# Fitting a minibinder to ribosomal protein uL18

How can a small helical protein grip a surface where short hydrophobic side chains lie among lysines, polar groups and loop backbone? This site on bacterial large ribosomal subunit protein uL18 calls for covering nonpolar patches while leaving their polar neighbours a partner or access to water.

Target sequence: MKYTKQEARKRRHYRVRSKVSGTAAKPRLNVFKSNTNFYAQIIDDTTGTTLVSASSLNLGLKSGNIEAAKKVAEEIAKLAIAKSIVDVVFDRGGYLYHGKVKAFAEAARENGLKF

Starting binder, 71 residues: SLERMRARIEKAKRRYEDLAENRPKYRKVANLVVPVLDEKLEKLERGEFSDEEVEEFHRLESYLEDLEQQQ

All structures here are computed, and every binding outcome is a prediction drawn from them, not a measurement.

From the binder's helix 2, K28 forms a salt bridge with target E74 and a hydrogen bond with target N111. Binder V29 rests against target G112, L32 against target K78 and I81, and V36 against target A82. From helix 3, E56 and L60 meet target S84, and R59 hydrogen-bonds to its backbone. Binder Y63 covers target V86 and hydrogen-bonds to the backbone of target G112, while D66 pairs with target K114.

Substitutions are always in the binder. Each variant is built on and compared with the parent, the best design so far.

## 1. D66S

Problem: Does predicted binding survive D66S intact?

Solution: Yes, and it improves. In helix 3, D66 forms a salt bridge with target K114, whereas serine only grazes that lysine. The ion pair may not repay the cost of drawing its charges out of water. This variant becomes the parent.

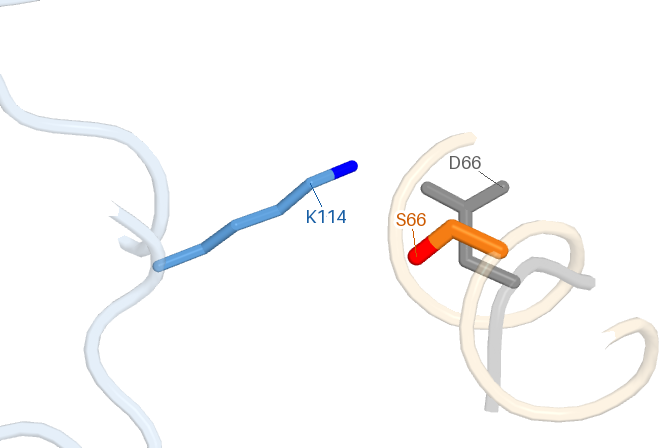
D66S beside target K114, with the old side chain gray, the new one orange and target residues blue. Each close-up shows one of several predicted models, with close polar atoms joined by dashes; the description keeps to bonds found in a majority of the models.

## 2. V34I+H58R+S62R

Problem: Is V34I+H58R+S62R predicted to be the better binder?

Solution: Yes, it is predicted better. Position 34 in helix 2 and positions 58 and 62 in helix 3 make no lasting contact with the target, before or after. Arginine may favour the helix, but no single substitution can take the credit. All three are carried forward.

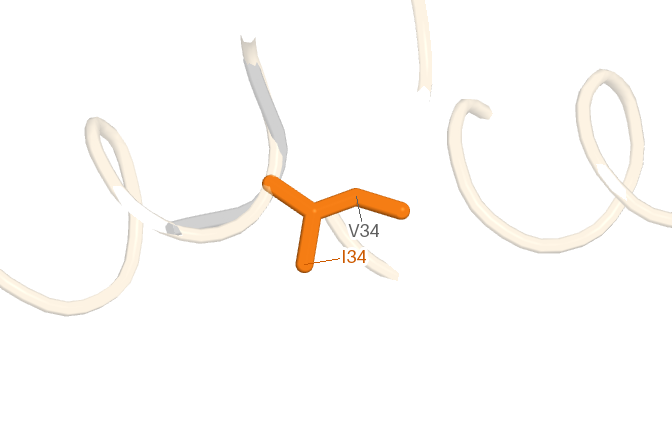
V34I, with no target residue near enough to draw.

## 3. L32I+E56R+Y63E

Problem: Is the predicted effect of L32I+E56R+Y63E on affinity enhancing, neutral or detrimental?

Solution: Strongly detrimental, and the binder cannot be placed reliably. In the parent, L32 meets target K78 and I81, E56 meets target S84, and Y63 bridges target V86 and G112. Trading that aromatic ring for a carboxylate is a plausible cause, though not an isolated one.

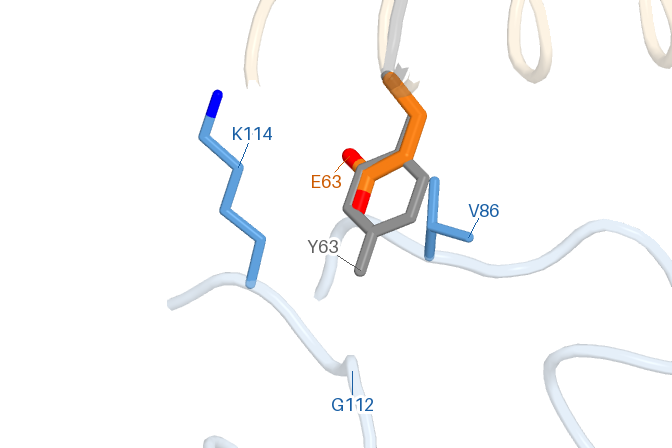
Y63E, overlaid on the parent's pose, with target V86, G112 and K114.

## 4. K28H+V36Y+E56L

Problem: Is K28H+V36Y+E56L bad news for predicted binding?

Solution: Yes, it suffers badly, and no dependable complex emerges. Histidine is shorter than K28 and mostly uncharged, so it probably cannot replace the links to target E74 and N111. Tyrosine may crowd target A82, and leucine removes a polar group beside target S84. Their effects cannot be separated.

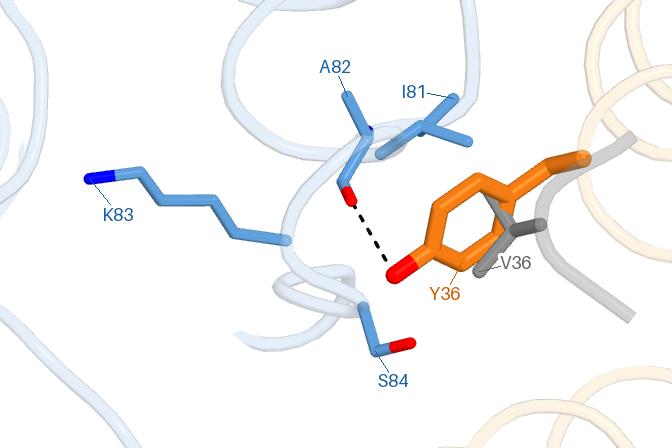
V36Y with target I81, A82, K83 and S84.

## 5. L2R+Y26F+V36T

Problem: Does predicted binding come through L2R+Y26F+V36T intact?

Solution: No, it weakens. Positions 2 and 26, in helices 1 and 2, stay clear of the target. V36 sits firmly against target A82, but threonine only brushes I81, A82 and S84, although binder V33 gains contact with target I81. A hydroxyl may suit this nonpolar spot poorly, but the other substitutions could contribute.

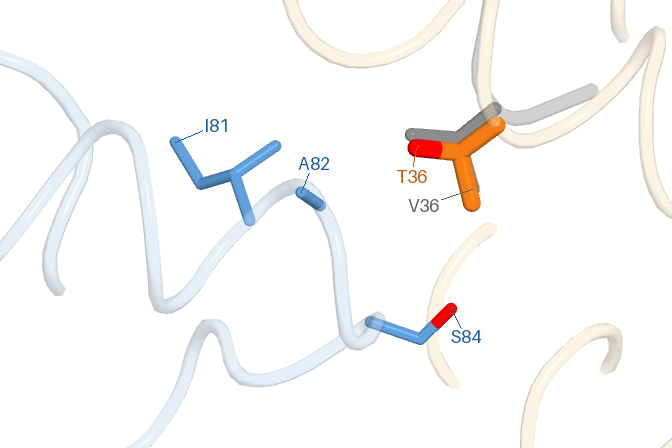
V36T with target I81, A82 and S84.

## 6. P35S

Problem: Is the P35S variant predicted to outdo the parent?

Solution: No, it is predicted worse. Neither proline nor serine at this helix 2 position holds a contact with the target, so the contacts leave the loss unexplained.

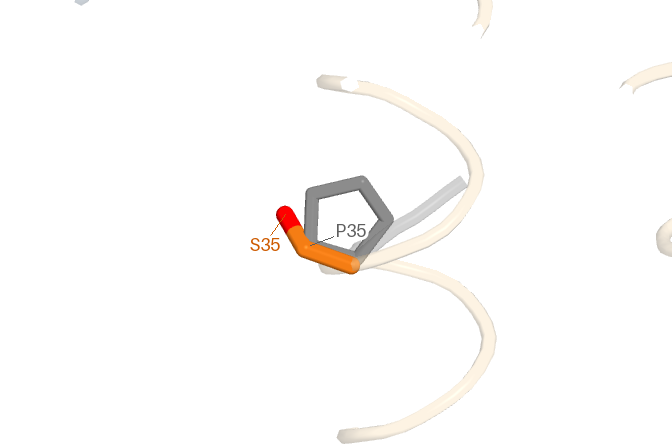
P35S, with no target residue within drawing range.

## 7. K28A+V36T+E56M

Problem: Classify the predicted effect of K28A+V36T+E56M: enhancing, neutral or detrimental?

Solution: Severely detrimental, with the binding geometry left uncertain. Alanine cannot reproduce K28's bonds to target E74 and N111, while the side chains facing target A82 and S84 also change. Variant 5 keeps a defined interface with V36T, suggesting that K28A or E56M adds to the damage.

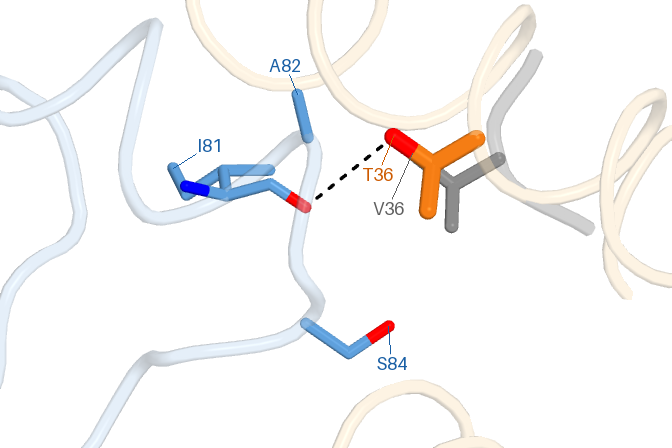
V36T beside target I81, A82 and S84.

## 8. E56D+L60G+S66V

Problem: Does E56D+L60G+S66V spell trouble for predicted binding?

Solution: Yes, serious trouble, and the model finds no convincing placement. Aspartate shortens one side chain facing target S84, and glycine removes another while possibly loosening helix 3. Valine also takes away the hydroxyl near target K114. Any of these could contribute.

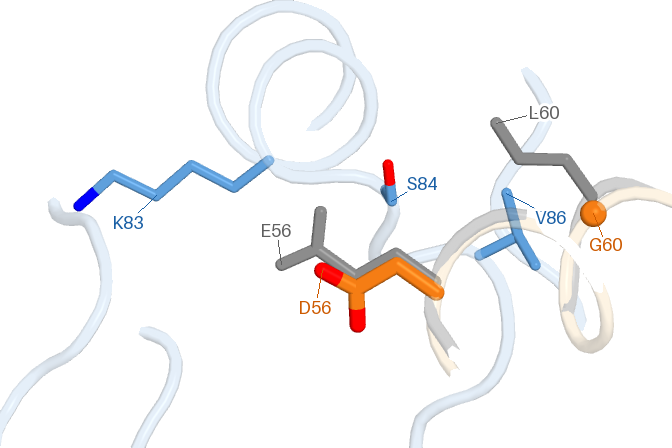
E56D+L60G, overlaid on the parent's pose, with target K83, S84 and V86.

## 9. K13R+V33I+Y63K

Problem: Is binding expected to survive K13R+V33I+Y63K?

Solution: No, it weakens greatly, and the docking becomes unreliable. In the parent, K13 in helix 1 lies away from the target and V33 just skims target I81. Y63K is the likeliest cause, since it removes the ring from target V86 and the hydroxyl from G112, and brings positive charge near target K114.

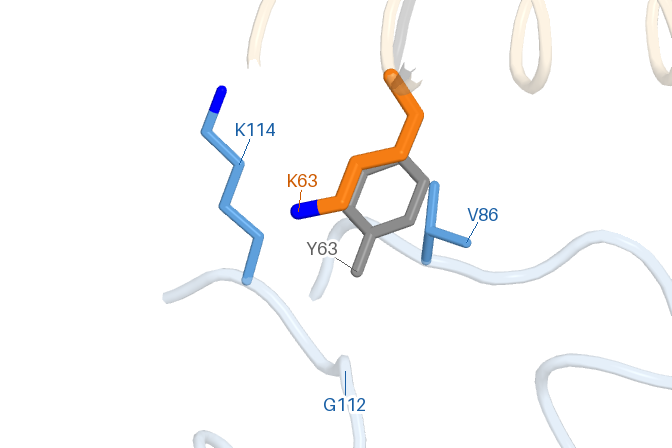
Y63K, overlaid on the parent's pose, with target V86, G112 and K114.

## 10. L32Y

Problem: Is L32Y predicted to make the better binder?

Solution: No, it is predicted worse. Tyrosine keeps leucine's contacts with target K78 and I81 and even adds a hydrogen bond to target N111. The broad ring may fit less comfortably than leucine, outweighing the extra bond.

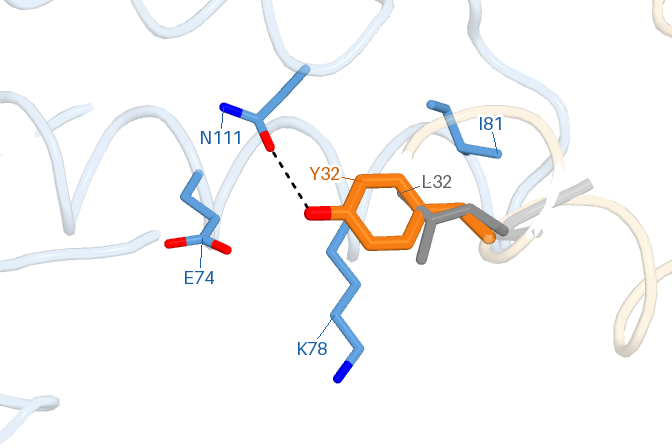
L32Y with target E74, K78, I81 and N111.

## 11. Q69A

Problem: Is Q69A expected to be enhancing, neutral or detrimental for affinity?

Solution: Neutral. Neither side chain engages the target from the end of helix 3, so the amide appears dispensable. The parent keeps Q69.

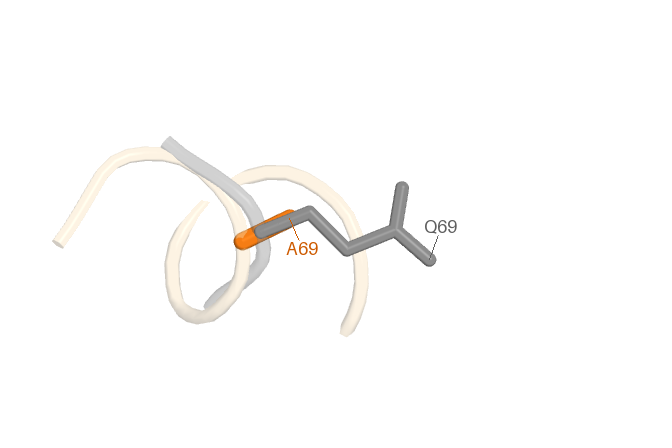
Q69A, with no target residue close enough to show.

## 12. V36A+R59K+L60I

Problem: Is V36A+R59K+L60I bad news for modelled binding?

Solution: Yes, it falls steeply, leaving no trustworthy arrangement. In the parent, V36 meets target A82, L60 meets target S84, and R59 now lightly touches target A24, A25, S84 and V86. Each substitution looks conservative, but shrinking or reshaping all three together may spoil the fit.

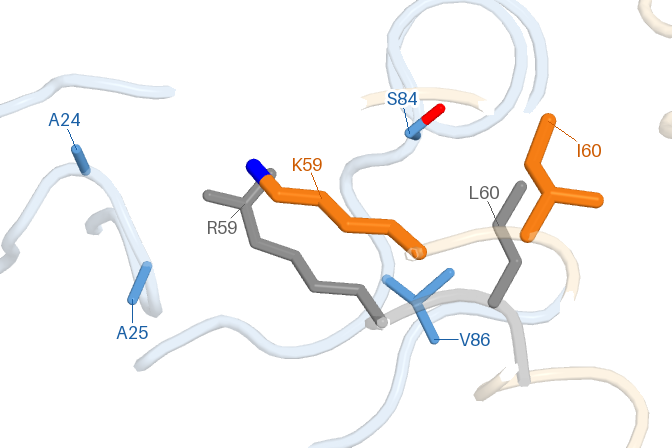
R59K+L60I with target A24, A25, S84 and V86.

## 13. V54A

Problem: Does predicted binding survive V54A intact?

Solution: Yes, it is essentially unchanged. This helix 3 position stays off the interface with either residue, so the smaller side chain gives up no target contact. The parent stands.

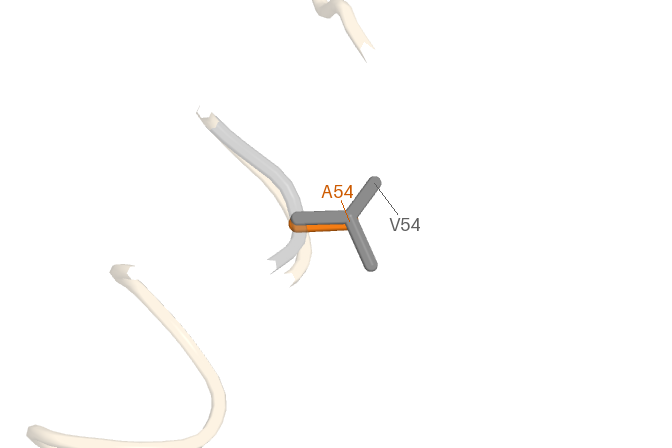
V54A, with no target residue near enough to appear.

## 14. P35K

Problem: Is the P35K variant predicted to bind better?

Solution: No, it is predicted comparable and is not kept. Lysine, like proline, stays out of contact, although binder V29 gains contact with target I81. Set beside P35S, this suggests that proline is not essential but its replacement matters.

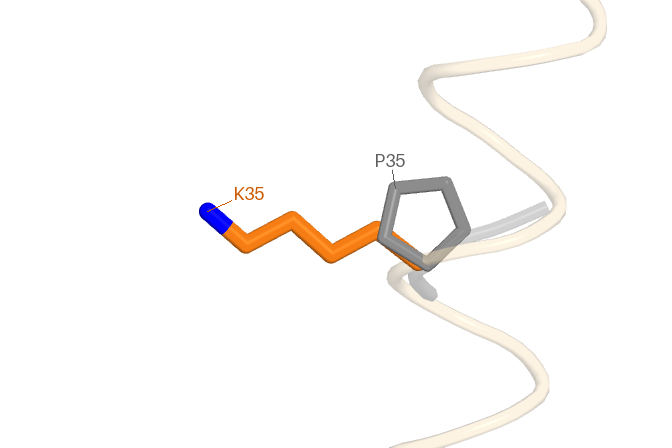
P35K, with no target residue close enough to draw.

## 15. P35K+E42A+E45A

Problem: Classify the predicted effect of P35K+E42A+E45A: enhancing, neutral or detrimental?

Solution: Enhancing. None of these helix 2 positions engages the target, before or after. Since P35K alone is neutral, the gain appears to need one or both alanines, perhaps together with the lysine. Alanine's preference for helices could help indirectly. This variant becomes the parent.

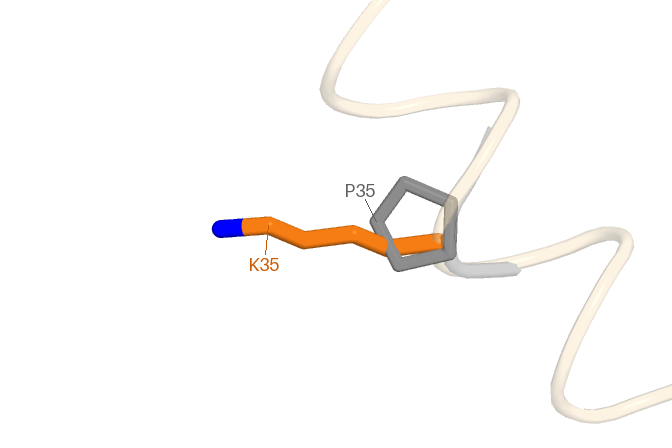
P35K, with no target residue in drawing range.

## 16. E56L

Problem: Is E56L expected to hurt binding?

Solution: Yes, predicted binding suffers. Leucine lies against target S84 as glutamate does, and binder K40 gains a hydrogen bond to that serine. A purely hydrophobic side chain may be a poor match for this polar loop.

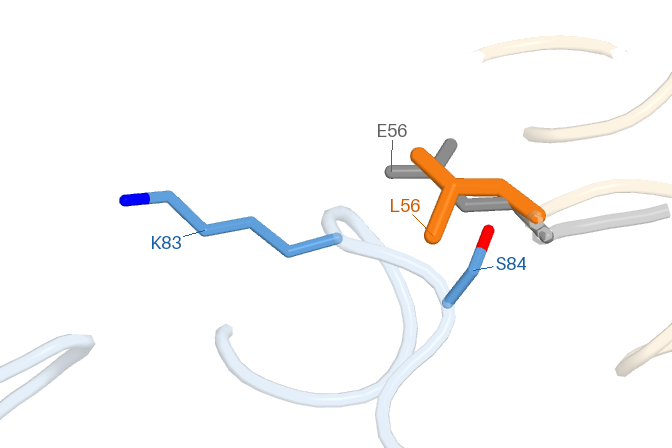
E56L with target K83 and S84.

## 17. E55V

Problem: Does modelled binding hold up under E55V?

Solution: Yes, it stays about level. Unlike its neighbour E56, this helix 3 residue has no lasting target contact, and valine adds none. E55 is retained.

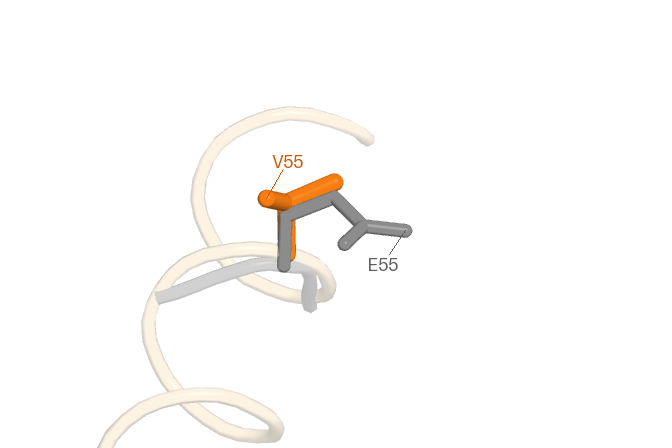
E55V, with no target residue near enough to show.

## 18. E56K

Problem: Is E56K predicted to give the better binder?

Solution: No, it is predicted comparable, and E56 stays. Lysine maintains contact with target S84, and binder K40 again hydrogen-bonds to that serine. Since charge reversal is tolerated and leucine is worse, a long side chain with a polar tip seems to matter more than the sign of its charge.

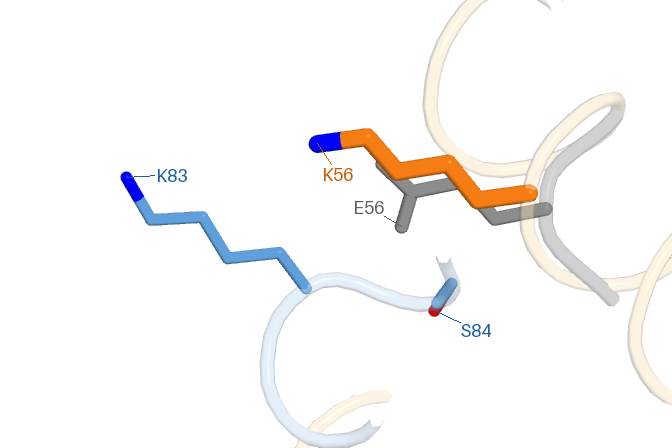
E56K with target K83 and S84.

## 19. R59E

Problem: Is the predicted effect of R59E enhancing, neutral or detrimental?

Solution: Strongly detrimental, with no credible bound structure. R59 makes only glancing contact with target A25, S84 and V86, which understates its importance. Arginine may complement the loop's backbone carbonyls, whereas glutamate would offer them no hydrogen-bond donor.

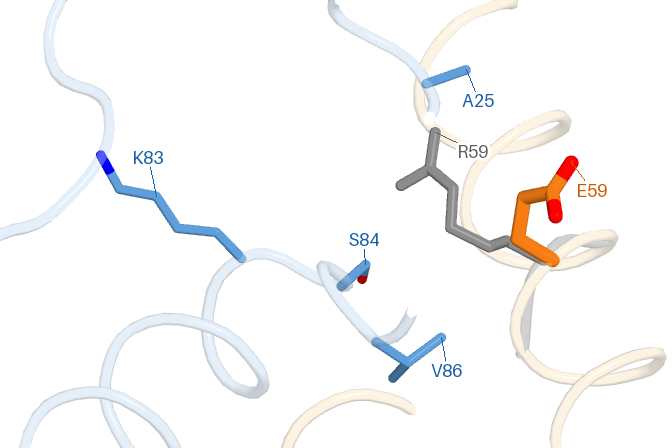
R59E, overlaid on the parent's pose, with target A25, K83, S84 and V86.

## The resulting design

Variant 15 is the best overall, carrying V34I+P35K+E42A+E45A+H58R+S62R+D66S. It is predicted to bind far better than the start, and its interface is modelled with confidence.

Final sequence: SLERMRARIEKAKRRYEDLAENRPKYRKVANLVIKVLDEKLAKLARGEFSDEEVEEFRRLERYLESLEQQQ

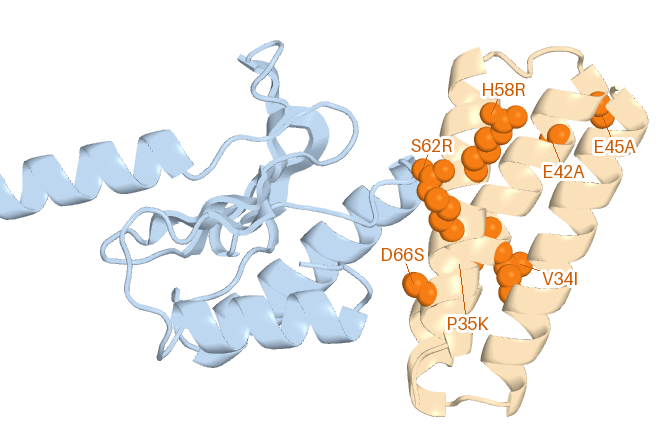
The final complex, with the target pale blue, the binder pale orange and side chains that differ from the start as orange spheres.

## What this target wants from a binder

On binder helix 2, the predictions favour lysine at 28 for target E74 and N111, with aliphatic side chains along the target's helix and adjoining loop: V29 at I81 and G112, L32 at K78 and I81, and V36 at A82.

On helix 3, they favour glutamate or lysine at 56 and leucine at 60 beside target S84, with arginine retained at 59. Tyrosine at 63 covers target V86 and K114 and bonds to the G112 backbone. Serine is preferred over aspartate at 66, and in the final model it hydrogen-bonds to target K114. The evidence for positions 28, 36, 60 and 63 comes only from combined substitutions, and V29 is untested.

The predictions disfavour tyrosine at 32, serine at 35, leucine at 56 and especially glutamate at 59. Every variant that changes three interface positions at once is predicted far worse. Substitutions away from the interface can raise predicted binding, while an added hydrogen bond is no guarantee of improvement.